A binder for this site on the Activator of Hsp90 ATPase homologue 1/2-like C-terminal domain-containing protein from Streptomycetaceae faces mixed chemistry. Methionine and aromatic side chains lie among charged and hydroxyl groups, and covering the greasy parts risks cutting the polar ones off from water. Every structure and binding outcome described here comes from computation, not measurement.

Target sequence: MGVREIYGCFMVREPLVEVSVVIAAPTEAVWHALVDPDTRAMWWSYLDLDARVNGRLSERWSGADGEARLTTGRVETLDPCRLLRFTWADDDWAVSTTVTIELTRARPGTQLRVRETGWSRLPDAASLAAAHRDGWGTHVEDLRRFAEATGGPR

Starting minibinder, 71 residues: MSIVEILKELIKTFERDKGDNPELWDKQLKLAEEIFEELSKDPEKYPAEIFGVSSLIQKLRRKIEERDKNQ

In silico complex, binder last:
Amino acid sequence: MGVREIYGCFMVREPLVEVSVVIAAPTEAVWHALVDPDTRAMWWSYLDLDARVNGRLSERWSGADGEARLTTGRVETLDPCRLLRFTWADDDWAVSTTVTIELTRARPGTQLRVRETGWSRLPDAASLAAAHRDGWGTHVEDLRRFAEATGGPR
Amino acid sequence: MSIVEILKELIKTFERDKGDNPELWDKQLKLAEEIFEELSKDPEKYPAEIFGVSSLIQKLRRKIEERDKNQ
């Protein structure tokens, strides 16, 4: 597909999945809570994440119908205290989305932004994206509460 | 296993199942309360763990109350 065809067709909009928060904790503490398995166990215990490039992640969860589900993925990019990017595929997905978690130093604290992209190839993308936006909202709020309670100002 | 390792396994077991094992809740709560008491002897050393076990205790107490209302 050429550049002219892209401009002429307009890009198909995919659902927006983006959650941001300012966390009243140092950036290093927020990063540690994301990547250290012992620390992460205290606020997101069911996520297994090997925080290195090509590391695996997995999460067991229950769907709305009560059925056990398994999410899997792989770390694509890890830039300490700045960026963690990984693939994400719920149990019956034929393709993966990409999740990007970005940290920016705020004054004071840390701005955290989660984005999930790649929805256009999934069936029922709008419904799935809405559920994921809610899920990321929950995880981000849990991280904020944990990091502010444990990694706040010295 | 250290007390911190025991806590990690306890939280993981509870949260992985979304707490859907009511048969275990009384034992899990008793253990969580014992861990909390022990960690609280040196709270400056264990802030993350005290947060984690406190959160677990609150969740377990809520689930047990709901279970006991429905019996």
């Amino acid at each position: 597909m050429g550049v002219r065809e892209i401009y002429g067709c307009f890009m198909v909009r995919e659902p927006l999945v983006e959650v941001s928060v300012v966390i009243a904790a140092p950036t290093e503490a927020v990063w540690h809570a994301l990547v250290d398995p012992d620390t992460r166990a205290m606020w997101w215990s069911y996520l297994d994440l090997d925080a290195r490039v090509n590391g695996r992640l997995s999460e067991r969860w229950s769907g709305a119908d009560g059925e056990a589900r398994l999410t899997t993925g792989r770390v694509e990019t890890l830039d300490p205290c700045r960026l963690l990017r990984f693939t994400w595929a719920d149990d019956d997905w034929a393709v993966s989305t990409t999740v990007t978690i970005e940290l920016t130093r705020a004054r004071p604290g840390t701005q955290l932004r989660v984005r999930e992209t790649g929805w256009s190839r999934l069936p029922d993308a709008a419904s799935l994206a809405a559920a994921h936006r809610d899920g990321w909202g929950t995880h981000v709020e849990d991280l904020r509460r944990f990091a502010e309670a444990t990694g706040g100002p010295r | 296993m250290s007390i911190v390792e025991i806590l990690k396994e306890l939280i993981k077991t509870f949260e992985r199942d979304k707490g859907d094992n009511p048969e275990l809740w009384d034992k899990q709560l008793k253990l969580a309360e014992e861990i909390f008491e022990e960690l609280s002897k040196d709270p400056e050393k264990y802030p993350a763990e005290i947060f984690g076990v406190s959160s677990l205790i609150q969740k377990l107490r809520r689930k047990i109350e709901e279970r006991d209302k429905n019996q």

The binder meets the target with helices 1 and 3. Each candidate is made from, and compared with, the working design, meaning the best one so far.

What happens when E49D shortens Glu49, a helix 3 residue resting against the target's Met42? The candidate is predicted to bind far worse, and no reliable bound structure emerges. Aspartate keeps the charge, so the missing methylene probably matters, either for reaching Met42 or for stabilizing the helix.

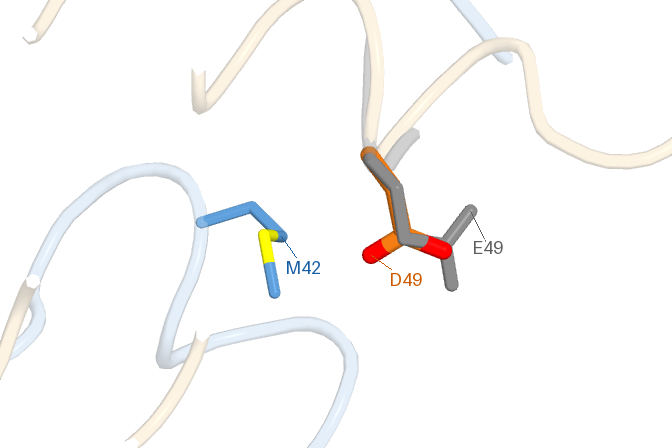
E49D overlaid on the earlier pose near target Met42, with the old side chain gray, the new one orange and the target blue. Only one of the repeated predictions is pictured each time, with dashes for its possible hydrogen bonds; the description keeps to bonds found in a majority of the models.

How does K12R+F51M fare, given that Lys12 on helix 1 grazes target Ser45 and Asp48, while Phe51 on helix 3 lies against target Arg145, Phe146 and Ala149? Predicted binding is much worse, with no dependable placement of the binder. Losing the broad aromatic surface is a plausible cause, but neither mutation is tested alone.

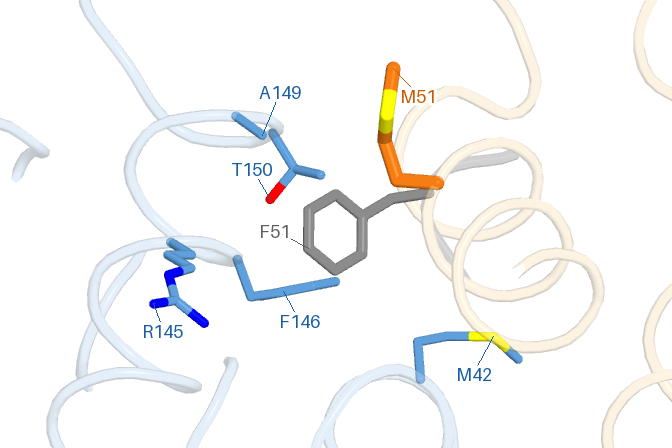
F51M overlaid on the earlier pose, with target Met42, Arg145, Phe146, Ala149 and Thr150.

What does the charge reversal R16E do on helix 1, where Arg16 brushes the target's Arg60? Predicted binding is essentially unchanged. Glu16 lightly touches target Tyr46 instead, and both contacts seem too marginal to matter. Arg16 stays.

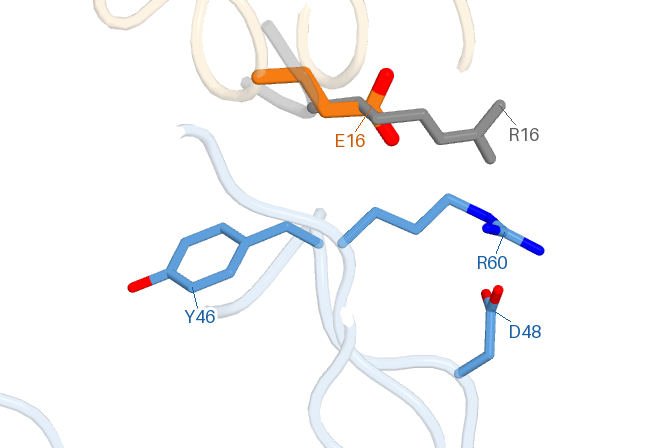
R16E beside target Tyr46, Asp48 and Arg60.

Leu7 on helix 1 contacts target Met42, and Ala48 on helix 3 contacts target Phe146. What follows when L7F+A48M enlarges both? This candidate is predicted to bind far worse and has no trustworthy pose. Crowding is a reasonable guess, though it could arise at either position.

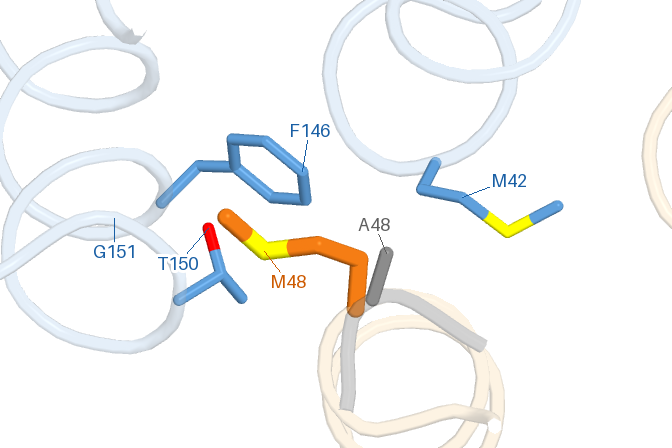
A48M overlaid on the earlier pose, with target Met42, Phe146, Thr150 and Gly151.

And if L7R alone replaces that leucine against target Met42? Modelled binding is again far worse, leaving the complex uncertain. A charged group is probably a poor partner for the nonpolar methionine.

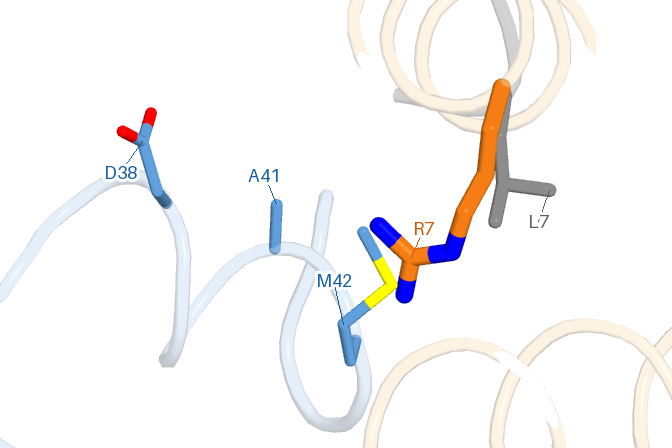
L7R overlaid on the earlier pose, with target Asp38, Ala41 and Met42.

What comes of Q58E on helix 3, where Gln58 has no consistent contact with the target? The candidate is predicted to bind better and becomes the working design. Glu58 has no consistent partner either, so direct contacts do not explain the gain. Longer-range electrostatic attraction is one possibility.

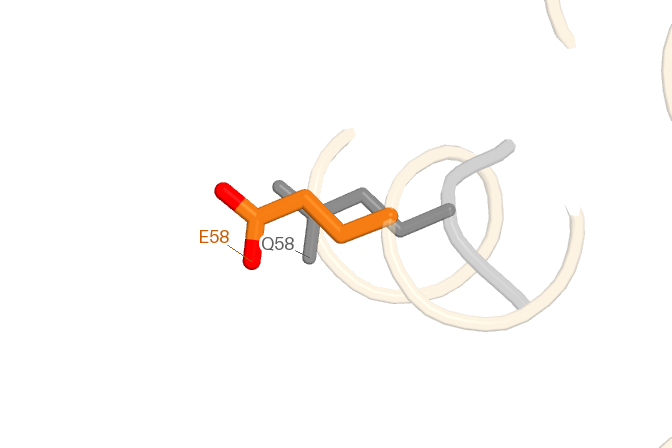
Q58E, with no target residue close enough to draw.

Gly52 on helix 3 only just reaches target Met42, so what is the effect of G52S? Binding is predicted to be far worse, and the binder cannot be placed with confidence. Glycine may allow a close approach that even a small polar side chain disturbs.

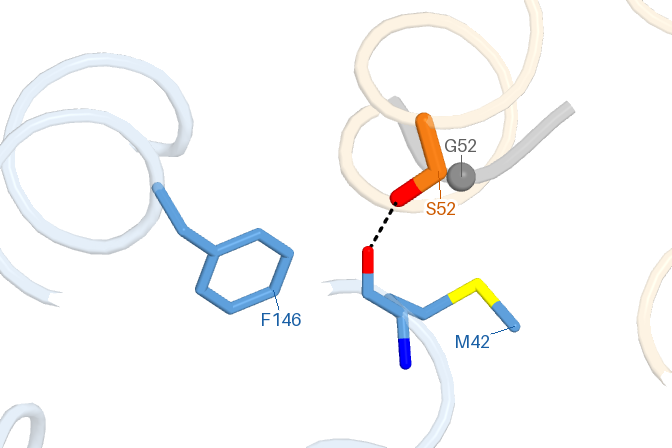
G52S near target Met42 and Phe146.

How does K8W compare, given that Lys8 on helix 1 forms a salt bridge with target Asp38 and leans on Ala41 and Met42? It is predicted to bind much worse, without a convincing bound arrangement. Tryptophan cannot make the salt bridge, and its rigid rings may not fit where the flexible lysine lies.

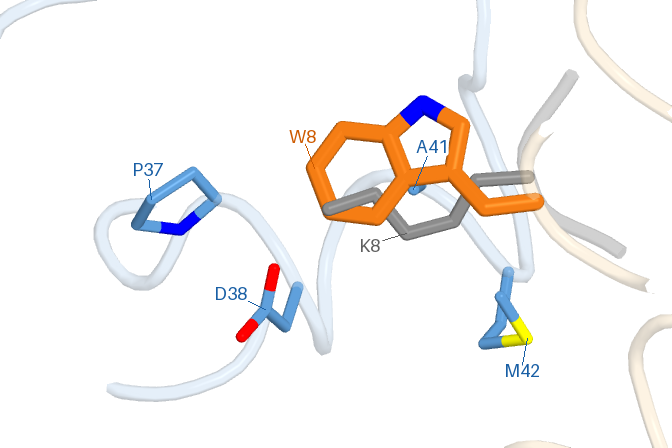
K8W with target Pro37, Asp38, Ala41 and Met42.

Glu15 on helix 1 sits against target Tyr46, while Ser55 on helix 3 has no regular target partner. What does E15D+S55N do? The pair is predicted to bind far better, and both mutations enter the working design. Asp15 keeps the Tyr46 contact and hydrogen-bonds to target Ser45, Asn55 hydrogen-bonds to target Arg145, and binder Lys12 settles against Ser45. Polar anchors on both helices may account for the gain, although their shares cannot be separated.

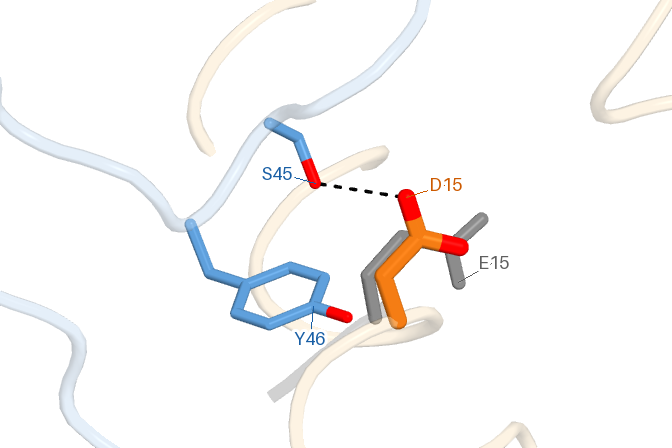
E15D beside target Ser45 and Tyr46.

What if I11L moves the side-chain branch of Ile11, which meets target Met42 and Ser45 from helix 1? Predicted binding is better, so Leu11 is carried forward. It still lies against Met42 and now has a backbone hydrogen bond with Ser45. Binder Arg16 gains packing against target Tyr46, while Lys12 gives up its packing against Ser45. Leucine generally suits helices better than isoleucine and may let this one sit more comfortably.

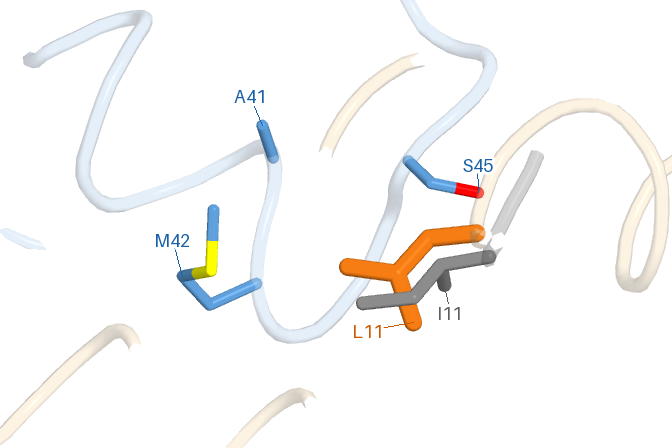
I11L with target Ala41, Met42 and Ser45.

With Gly52 skimming target Met42 and Glu58 now just touching target Arg145, how does G52V+E58K turn out? The candidate is predicted to bind far worse. Val52 presses on target Met42 and Phe146, and Lys58 has no lasting contact. Binder Ala48 gains target Thr150, but Glu49 loses Met42 and Phe51 loses Phe146. Valine may wedge helix 3 out of position, consistent with G52S, although the charge reversal could also contribute.

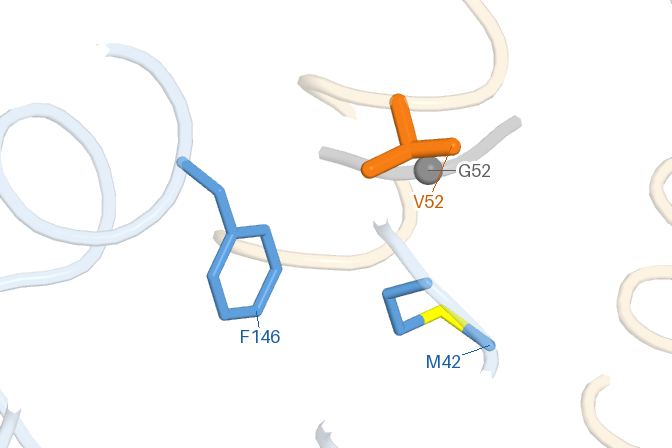
G52V beside target Met42 and Phe146.

What results from N55W, which replaces the asparagine hydrogen-bonded to target Arg145? Much worse binding is predicted. Trp55 merely grazes target Asp142 and Arg145. Binder Arg16 also loses its packing with target Tyr46 and its hydrogen bond to the Arg60 backbone, while gaining a backbone hydrogen bond with Ser62. The large ring probably both removes a useful polar link and shifts the binder.

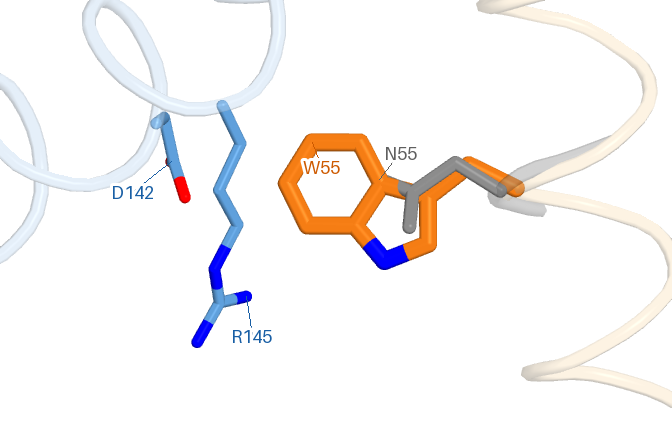
N55W near target Asp142 and Arg145.

Asp15 hydrogen-bonds to target Ser45 and touches Tyr46, and Ala48 rests on target Phe146. Where does D15Y+A48N leave things? Predicted binding is about level, and the working design stands. Tyr15 keeps the Tyr46 contact without the hydrogen bond, Asn48 still meets Phe146, and binder Asp17 gains a hydrogen bond to target Ser62. The lost bond may be dispensable, or the other changes may offset it.

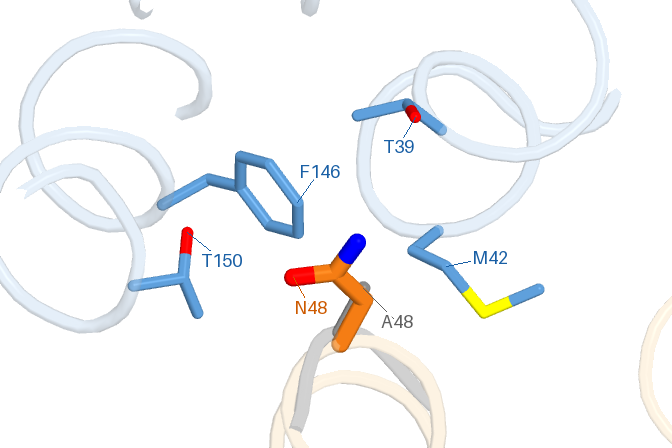
A48N with target Thr39, Met42, Phe146 and Thr150.

How does binding respond when D17E lengthens Asp17, a helix 1 residue in faint contact with target Ser62? The prediction hardly moves, and Asp17 is retained. Glu17 touches Ser62 just as faintly, suggesting a peripheral position with room for either acid.

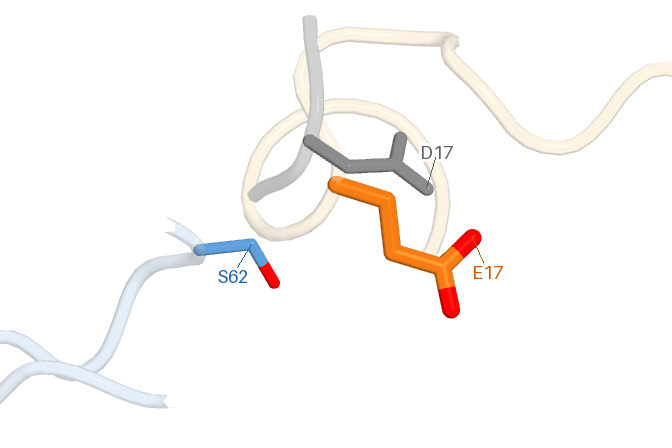
D17E near target Ser62.

Arg16 now lies against target Tyr46 and Arg60, hydrogen-bonds to the Arg60 backbone and shares a backbone-to-backbone hydrogen bond with Ser62. What does R16V do? The candidate is predicted to bind about as well and is not adopted. Val16 retains only the Tyr46 contact. Together with R16E, this suggests that arginine contributes less than its many contacts imply.

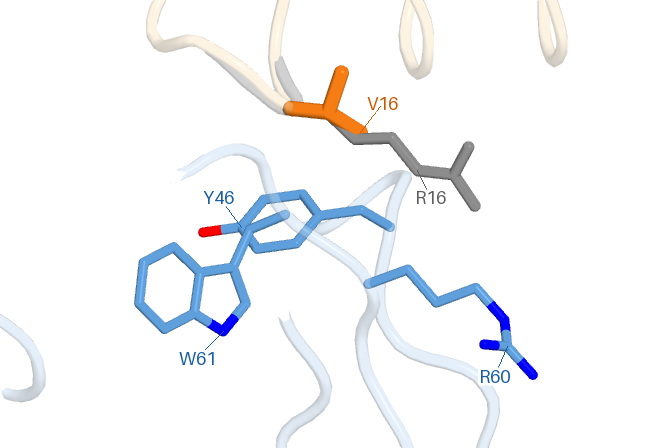
R16V with target Tyr46, Arg60 and Trp61.

What about L11F+A48M, where Leu11 contacts target Met42 and has a backbone hydrogen bond with Ser45, and Ala48 contacts target Phe146? Computed binding is far worse. Phe11 keeps both interactions and adds packing against Ser45, Met48 reaches target Thr39 as well as Phe146, and binder Asp17 hydrogen-bonds to target Ser62. However, binder Leu7 leaves Met42, and Lys12 and Arg16 leave target Tyr46. Added bulk may pry helix 1 from its seat. Both candidates containing A48M fare poorly, but neither isolates it.

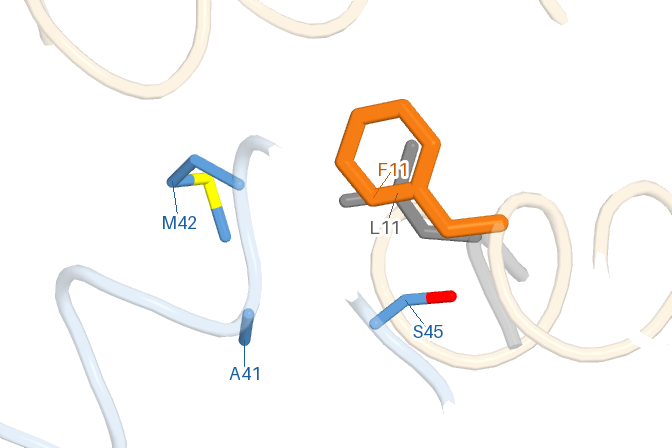
L11F with target Ala41, Met42 and Ser45.

The best design overall carries I11L+E15D+S55N+Q58E. It has a confidently modelled interface and is predicted to bind far better than the start.

Final sequence: MSIVEILKELLKTFDRDKGDNPELWDKQLKLAEEIFEELSKDPEKYPAEIFGVSNLIEKLRRKIEERDKNQ

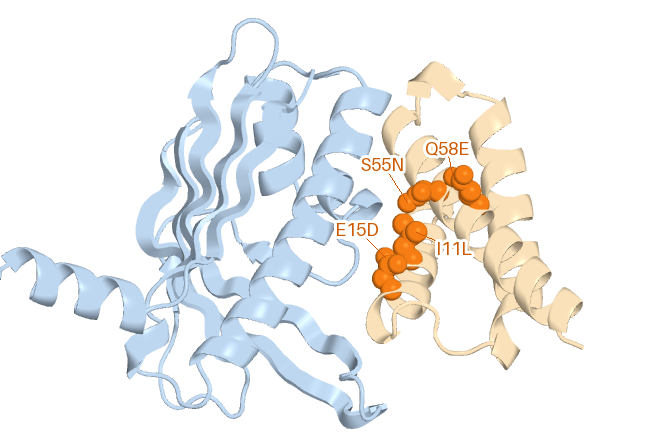
The whole final complex, with the target pale blue, the binder pale orange and side chains that differ from the start as orange spheres.

The predictions favor a binder that covers two neighboring nonpolar patches on this target. Binder Leu7, Leu11 and the long side chains of Lys8 and Glu49 gather around target Met42. Binder Ala48 and the aromatic Phe51 cover target Phe146, with Phe51 also reaching Arg145, Ala149 and Thr150. Around these patches, the favored polar partners are a positive Lys8 for target Asp38, a short Asp15 for target Ser45 and Tyr46, and an amide at position 55 for target Arg145, the last two supported as a pair. Glutamate is preferred at binder position 58 for reasons the contacts leave open, while positions 16 and 17 tolerate the substitutions tried.

The predictions argue against shortening Glu49, putting arginine at position 7, placing tryptophan at 8 or 55, or giving Gly52 a side chain. Extra bulk at 7, 11 and 48 and loss of the ring at 51 also look risky, although that evidence comes from paired mutations.